A protein face built from β-strands presents a particular chemical problem: its aromatic and aliphatic side chains lie beside charged and polar ones, and a partner has to accommodate both while displacing water. The site considered here is such a face, on a cupin type-2 domain-containing protein from Pezizomycotina, and the partner is a helical minibinder of 64 residues. None of these binders has been made or assayed, so all structures and binding effects are predictions.

Target sequence: MPMSIIRNSRGTGKTTSKAPSDRFTGDVWVDSAFSDGKLTMANVTFTPCARTNWHTHEHGQFLQIIAGSGWICDKGEEPQLVKVGDLVWCPPGTTHWHGASAGSYMTHLAIGFGKAEWHEAVPDEDYSKAE

Starting binder: MTKKERRAALLRGFLNQAIRIAAKSKSKEEFDRELDKFLEALKLWMKGTEESDEKVMKYLREAN

The two are predicted to dock like this:
Amino acid sequence: MPMSIIRNSRGTGKTTSKAPSDRFTGDVWVDSAFSDGKLTMANVTFTPCARTNWHTHEHGQFLQIIAGSGWICDKGEEPQLVKVGDLVWCPPGTTHWHGASAGSYMTHLAIGFGKAEWHEAVPDEDYSKAE
Amino acid sequence: MTKKERRAALLRGFLNQAIRIAAKSKSKEEFDRELDKFLEALKLWMKGTEESDEKVMKYLREAN
């Protein structure tokens, strides 16, 4: 069976897009690779301290850290440090945020299943508790 | 290989399968059907029993 290649926006000559400020804090850049209403794939790059709002994925979310380091945090739990090579499964319906550490950028692959629901931003005060 | 390592390998198999579904589906109908099978297998992986993991391994093997 031949290999499969999914090219992201950089690989197709399209520009990297900036993530929307109503769903992210700080500078976050997205290289989309696939989008169909029930499945999204993108490489997402966070500048230091940048992060998602709190959010859920209807059928879960898969993250793989491909550069740098950062944090992932389930609502009500302590933040967890993530580094290059780490593979993260966010179960359906769990509310979480993720983003770069203060000392590094972070790039991760994100594969989202089903619809995402976006909630409030993570204030600097709450983010700094991870650091 | 430990149980923990085997279960992580299965999860990496799902990453590969999601890529195949996205790259290879020729219609919306085929994509939706294959994604539904994928999500059912992922639910089995989340149960984490020996029986459910065996079904997951079968799904991933046949999808390749």

Each step edits the working design, meaning the best binder so far, and is compared with it. The starting binder is the first working design.

Step 1, K24->H + L35->Q, is predicted to be strongly deleterious. In the starting binder, K24 on helix 1 lies against target S4, and L35 on helix 2 rests on target K38. After the edits, the binder can no longer be placed reliably on the target. A polar amide may be a poor substitute for leucine beside the hydrocarbon stem of a lysine, but the effects of the two edits cannot be separated. Neither is kept.

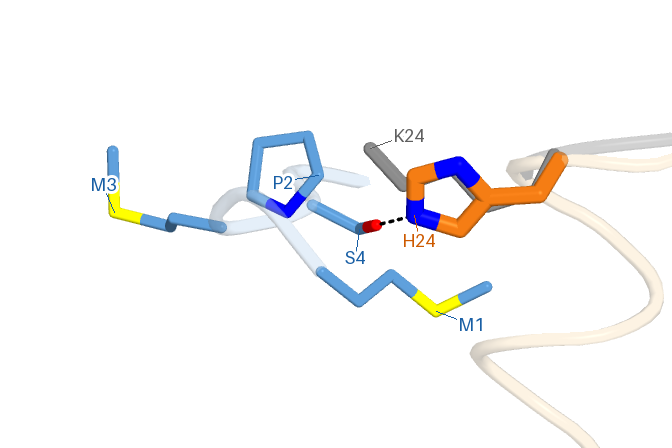
The K24->H edit near target M1, P2, M3 and S4, with the old side chain in gray, the new one in orange and target residues in blue. Dashes in these pictures mark polar contacts in a single prediction; some don't hold up in repeat predictions, and the text doesn't count them.

Step 2 makes A18->Y + W45->F and scores far below the working design. Binder A18 on helix 1 only grazes target L39 and M41, while binder W45 on helix 2 meets target W89. The variant has no dependable bound arrangement. Tyrosine may be too large for the space around the alanine, and phenylalanine offers less surface than tryptophan, so either or both could be responsible. The pair is dropped.

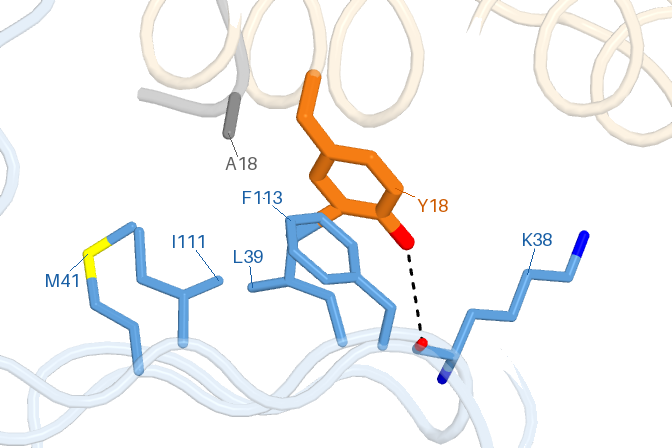
A18->Y, shown with target K38, L39, M41, I111 and F113.

With A23->R in step 3, predicted binding is greatly improved. The alanine, on helix 1, touches target I6. The arginine instead sits near target R10, a like charge, and binder I19 also loses its contact with target I6. These changes look unfavorable and do not explain the gain. R23 is carried forward.

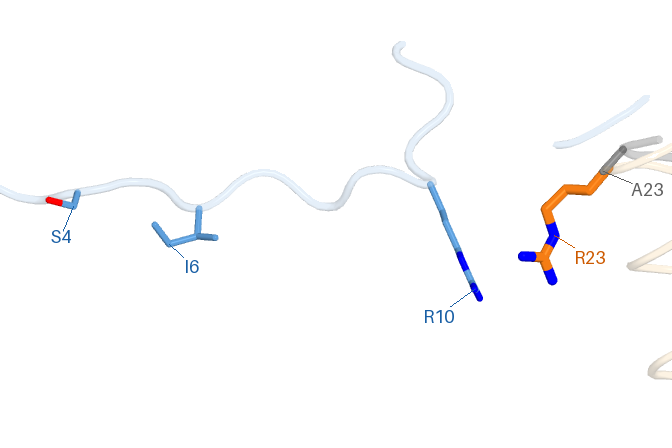
A23->R beside target S4, I6 and R10.

Step 4, A22->G, is predicted to diminish binding sharply. The methyl group of this helix 1 alanine nestles against target F34 and M41, whereas glycine makes only glancing contact with them and with target L39. Binder L11 gains a contact with target L87, evidently too little to compensate. The edit probably leaves a gap in a nonpolar patch, and glycine may also loosen the helix. A22 stays.

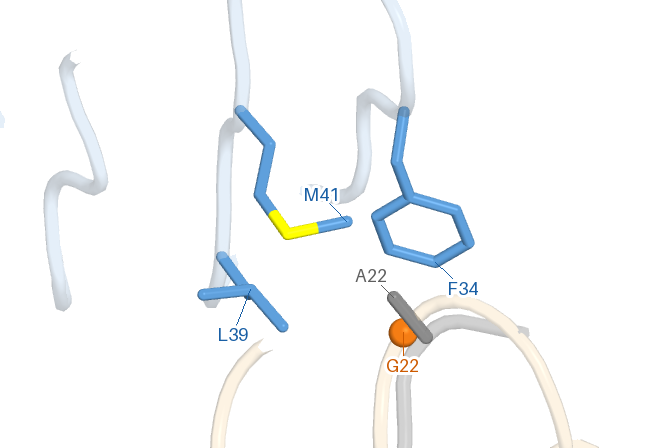
A22->G with target F34, L39 and M41.

Step 5 tries A22->Y at the same position and scores far below the working design. The alanine's fit against target F34 and M41 gives way to a complex that cannot be modelled with confidence. Taken with the glycine result, this suggests a space that rewards a methyl group but cannot hold a phenol ring. Alanine is again retained.

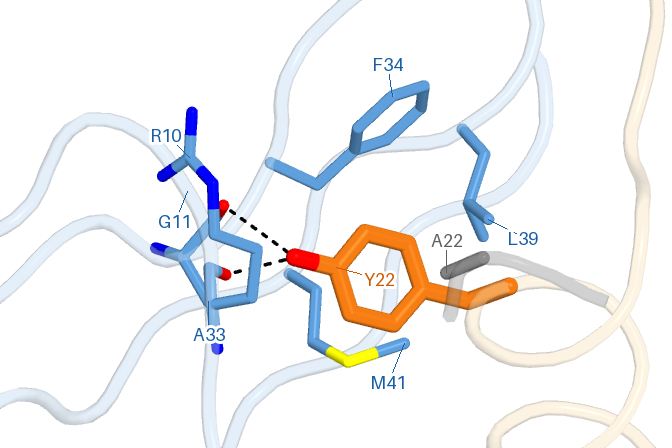
A22->Y among target R10, G11, A33, F34, L39 and M41.

In step 6, F14->H leaves predicted binding much reduced. Binder F14 on helix 1 leans on target F62, and with histidine there the binder finds no well-defined placement. Histidine keeps a flat ring but adds nitrogens that need hydrogen-bond partners, which this nonpolar setting probably cannot supply. The working design is unchanged.

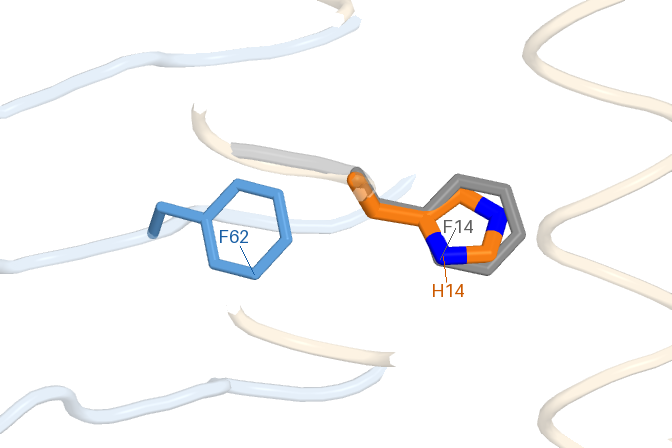
F14->H next to target F62.

Step 7, F38->L, is predicted to be beneficial. Both side chains reach target F113 from helix 2. Elsewhere, binder L11 gains contact with target L87, and binder R23 is no longer close to the like charge of target R10. The smaller leucine may preserve the nonpolar contact while letting the helices settle more comfortably on the strands. L38 joins R23 in the working design.

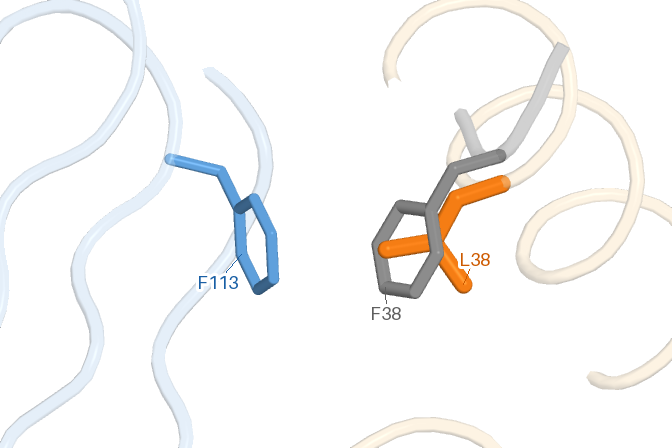
F38->L next to target F113.

Step 8 introduces L42->Q, which is predicted to be highly deleterious. The leucine on helix 2 lies against target W89. Glutamine only skims target H59, F62, W89 and F113, and the binder as a whole shifts position. These rings likely offer an amide little in return for the water it must shed. L42 is retained.

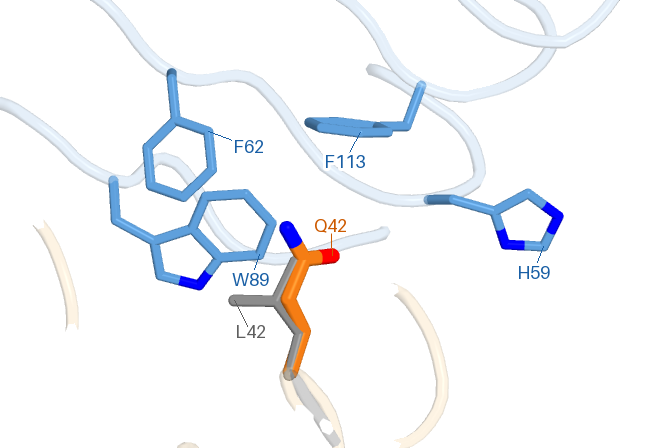
L42->Q with target H59, F62, W89 and F113.

L11->I, in step 9, scores below the working design. Either isomer on helix 1 contacts target F62, L87 and W89, so the differences lie elsewhere. Binder L35 gains target L39, binder L42 gains target F62, and the salt bridge to target K38 passes from binder D32 to binder D36. Meanwhile binder L15 loses target F62, and binder L35 loses target F113. Branching next to the backbone may nudge the interface into a less favorable fit, and the edit is not kept.

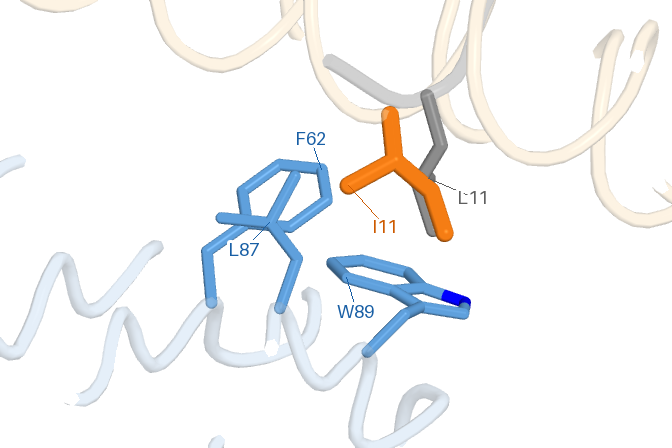
L11->I facing target F62, L87 and W89.

Step 10, D32->Y, is predicted to diminish binding severely. The aspartate on helix 2 has mixed surroundings, forming a salt bridge with target K38 while lying near the like charge of target D36. With tyrosine, no reliable complex emerges. The cause could be the lost charge or the added ring, and this step alone cannot tell them apart. D32 stays.

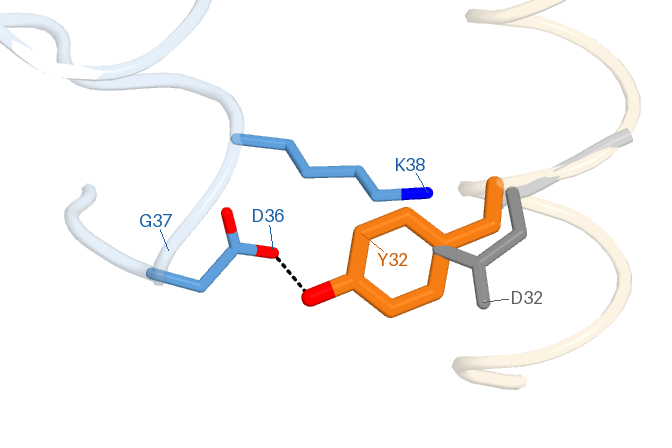
D32->Y beside target D36, G37 and K38.

In step 11, F14->L is predicted to boost binding. Leucine only brushes target F62, where phenylalanine made fuller contact, but helix 2 engages more widely: binder L42 adds target F62 and F113, and binder L35 adds target L39. Given the histidine result, position 14 seems to need nonpolar character more than a ring, and a smaller side chain may make room for its neighbors. L14 is carried forward.

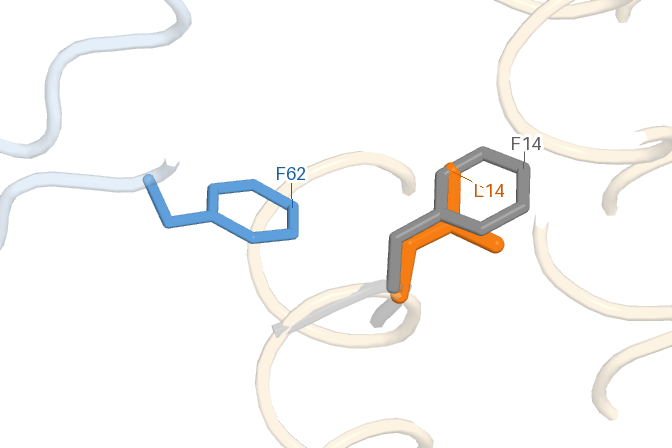
F14->L next to target F62.

Step 12 makes L35->F, and predicted binding is greatly reduced. On helix 2, the phenylalanine reaches the same target residues as the leucine, namely K38, L39 and F113. However, the binder's own L39, one turn along, loses its contact with target F113. The larger, stiffer ring may prop this stretch of helix away from the surface. Leucine remains in the working design.

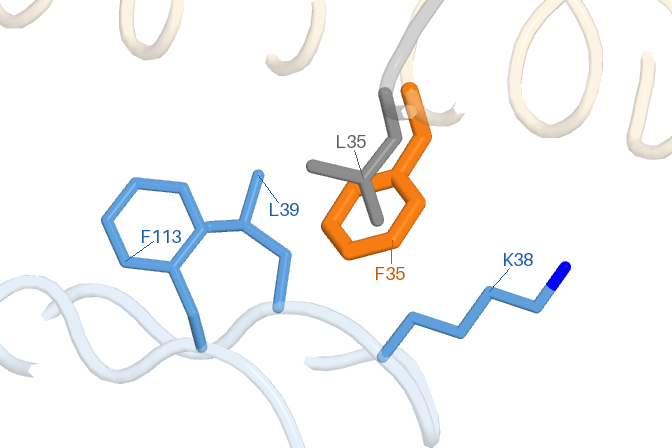
L35->F with target K38, L39 and F113.

Step 13, L15->F + K24->F, scores above the working design. Both positions are on helix 1. Binder L15 contacts target F62 and Q64, and F15 keeps these while extending to target L87, L109 and I111. Binder K24 has no persistent partner by this stage, whereas F24 lies against target R10. Binder I19 loses its contact with target M41.

Broader coverage of the nonpolar strands by F15 is a plausible source of the gain, as is the pairing of the F24 ring with an arginine. Neither edit is tried alone, so the credit belongs to the pair, and both are carried forward.

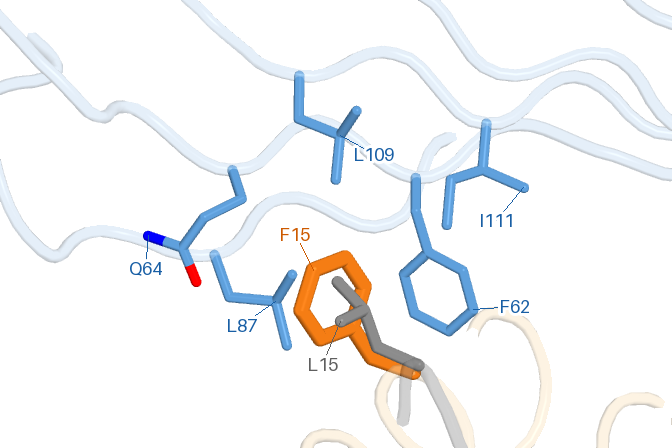
L15->F among target F62, Q64, L87, L109 and I111.

Step 14, S52->G, is predicted to be neutral. The position is on helix 3, and neither serine nor glycine makes lasting contact with the target, which probably accounts for the lack of effect. The working design keeps S52.

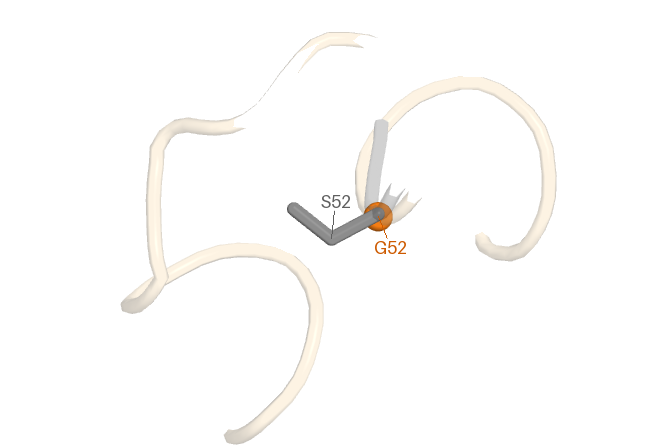
S52->G, with no target residue near enough to be drawn.

After D32->G in step 15, predicted binding is essentially unchanged. Glycine gives up the salt bridge to target K38 but also removes the negative charge near target D36, and these effects may roughly cancel. Binder F24 loses target R10 as well, without an evident net cost. Since the charge is dispensable, the earlier tyrosine result more likely reflects the side chain that was added. D32 is retained.

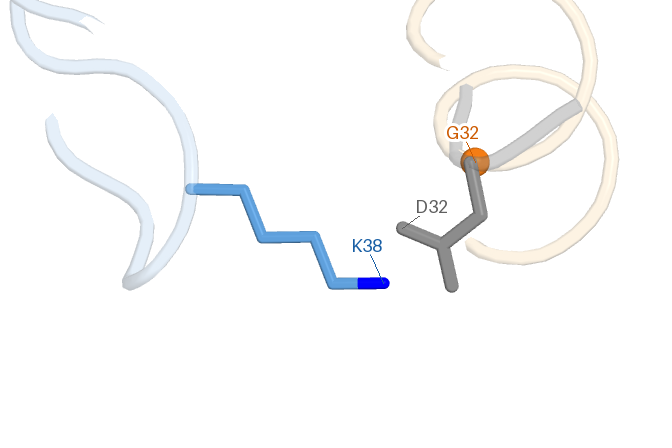
D32->G beside target K38.

Step 16 tries F31->K and scores about level with the working design. The phenylalanine on helix 2 contacts target F34, D36 and L39. Lysine still reaches target F34 and L39, presumably through its methylene chain, and forms a salt bridge with target D36 as binder K28 loses its own. Binder I19 and R23 gain target L109 and M41 respectively, while binder F24 and L35 lose target R10 and L39. This looks like an even trade, and F31 stays.

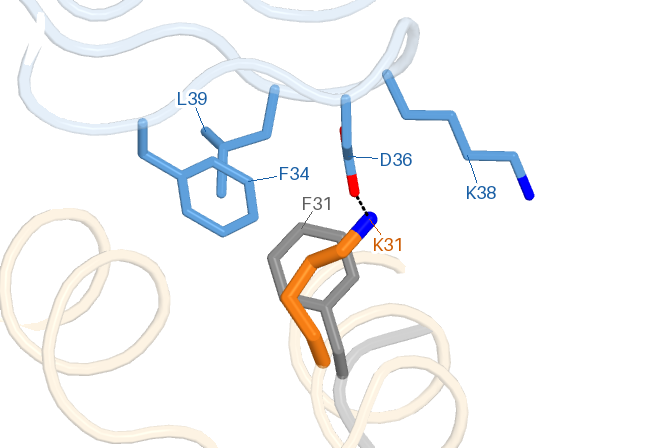
F31->K with target F34, D36, K38 and L39.

A18->M, in step 17, is predicted to be strongly deleterious. In the working design, this helix 1 alanine sits against target I111 and F113. With methionine, the binder's placement becomes uncertain. Methionine is nonpolar and flexible, so size is the likely difficulty, a reading that also fits the earlier variant containing Y18. Alanine is kept.

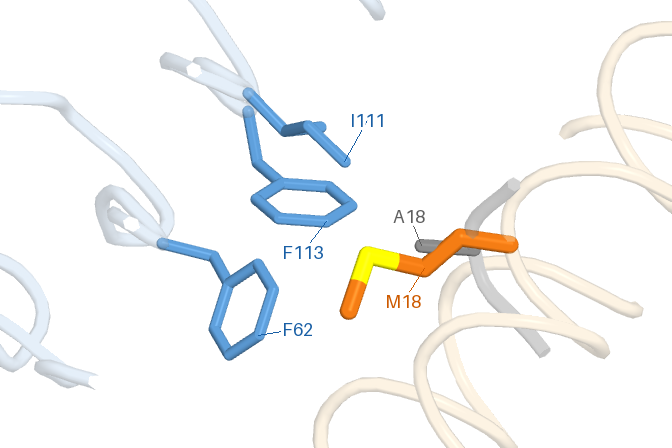
A18->M facing target F62, I111 and F113.

Step 18 combines R12->W + D32->L and scores far below the working design. Binder R12 on helix 1 donates a hydrogen bond to the backbone of target G85 and lies along target L87. Tryptophan contacts target Q64 and L87 but lacks that bond. At position 32, leucine loses the aspartate's salt bridge to target K38 and finds no stable partner, and binder F24 parts from target R10. Glycine showed that those last two losses can be tolerated, but leucine could share the liability of tyrosine, so the drop cannot be assigned to W12 alone. Neither edit is kept.

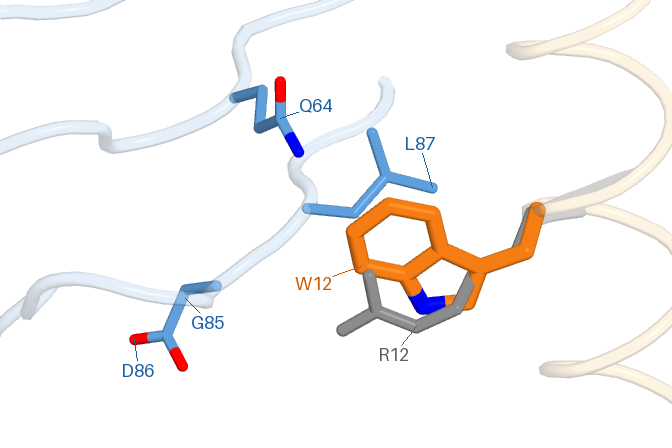
R12->W near target Q64, G85, D86 and L87.

The best design of the series is the one from step 13, which carries F14->L + L15->F + A23->R + K24->F + F38->L. It scores far above the starting binder, and its interface is predicted with confidence.

Final binder: MTKKERRAALLRGLFNQAIRIARFSKSKEEFDRELDKLLEALKLWMKGTEESDEKVMKYLREAN

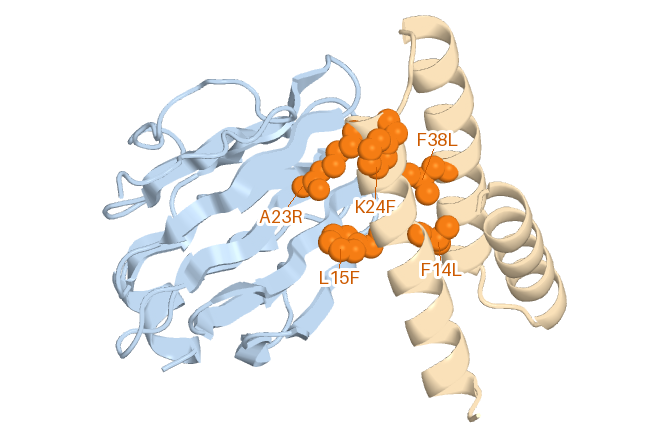
The whole final complex, with the target in pale blue, the binder in pale orange and the side chains that differ from the start as orange spheres.

For this target, the predictions favor two helices that lay closely fitted nonpolar side chains across the strands. On helix 1, leucine is preferred to isoleucine at position 11, against target F62, L87 and W89. Phenylalanine at 15 spans the patch around target F62, L109 and I111, and is favored together with phenylalanine at 24. Alanine suits position 18, facing target I111 and F113, and position 22, facing target F34. On helix 2, leucines at 35, 38, 39 and 42 surround target F113, with binder L42 and M46 covering target W89. Leucine outranks phenylalanine at 14, 35 and 38, so an aromatic surface does not always call for aromatic partners.

Among the polar positions, arginine at 23 is strongly favored over alanine, for reasons the contacts leave open. The best design also keeps the hydrogen bond from binder R12 to target G85 and a salt bridge from binder K28 to target D36, although neither residue is edited alone. Lysine at 31 and glycine at 32 or 52 are tolerated without predicted gain. The predictions argue against bulky side chains at 18 or 22, glycine at 22, tyrosine at 32, and polar replacements such as histidine at 14 or glutamine at 42.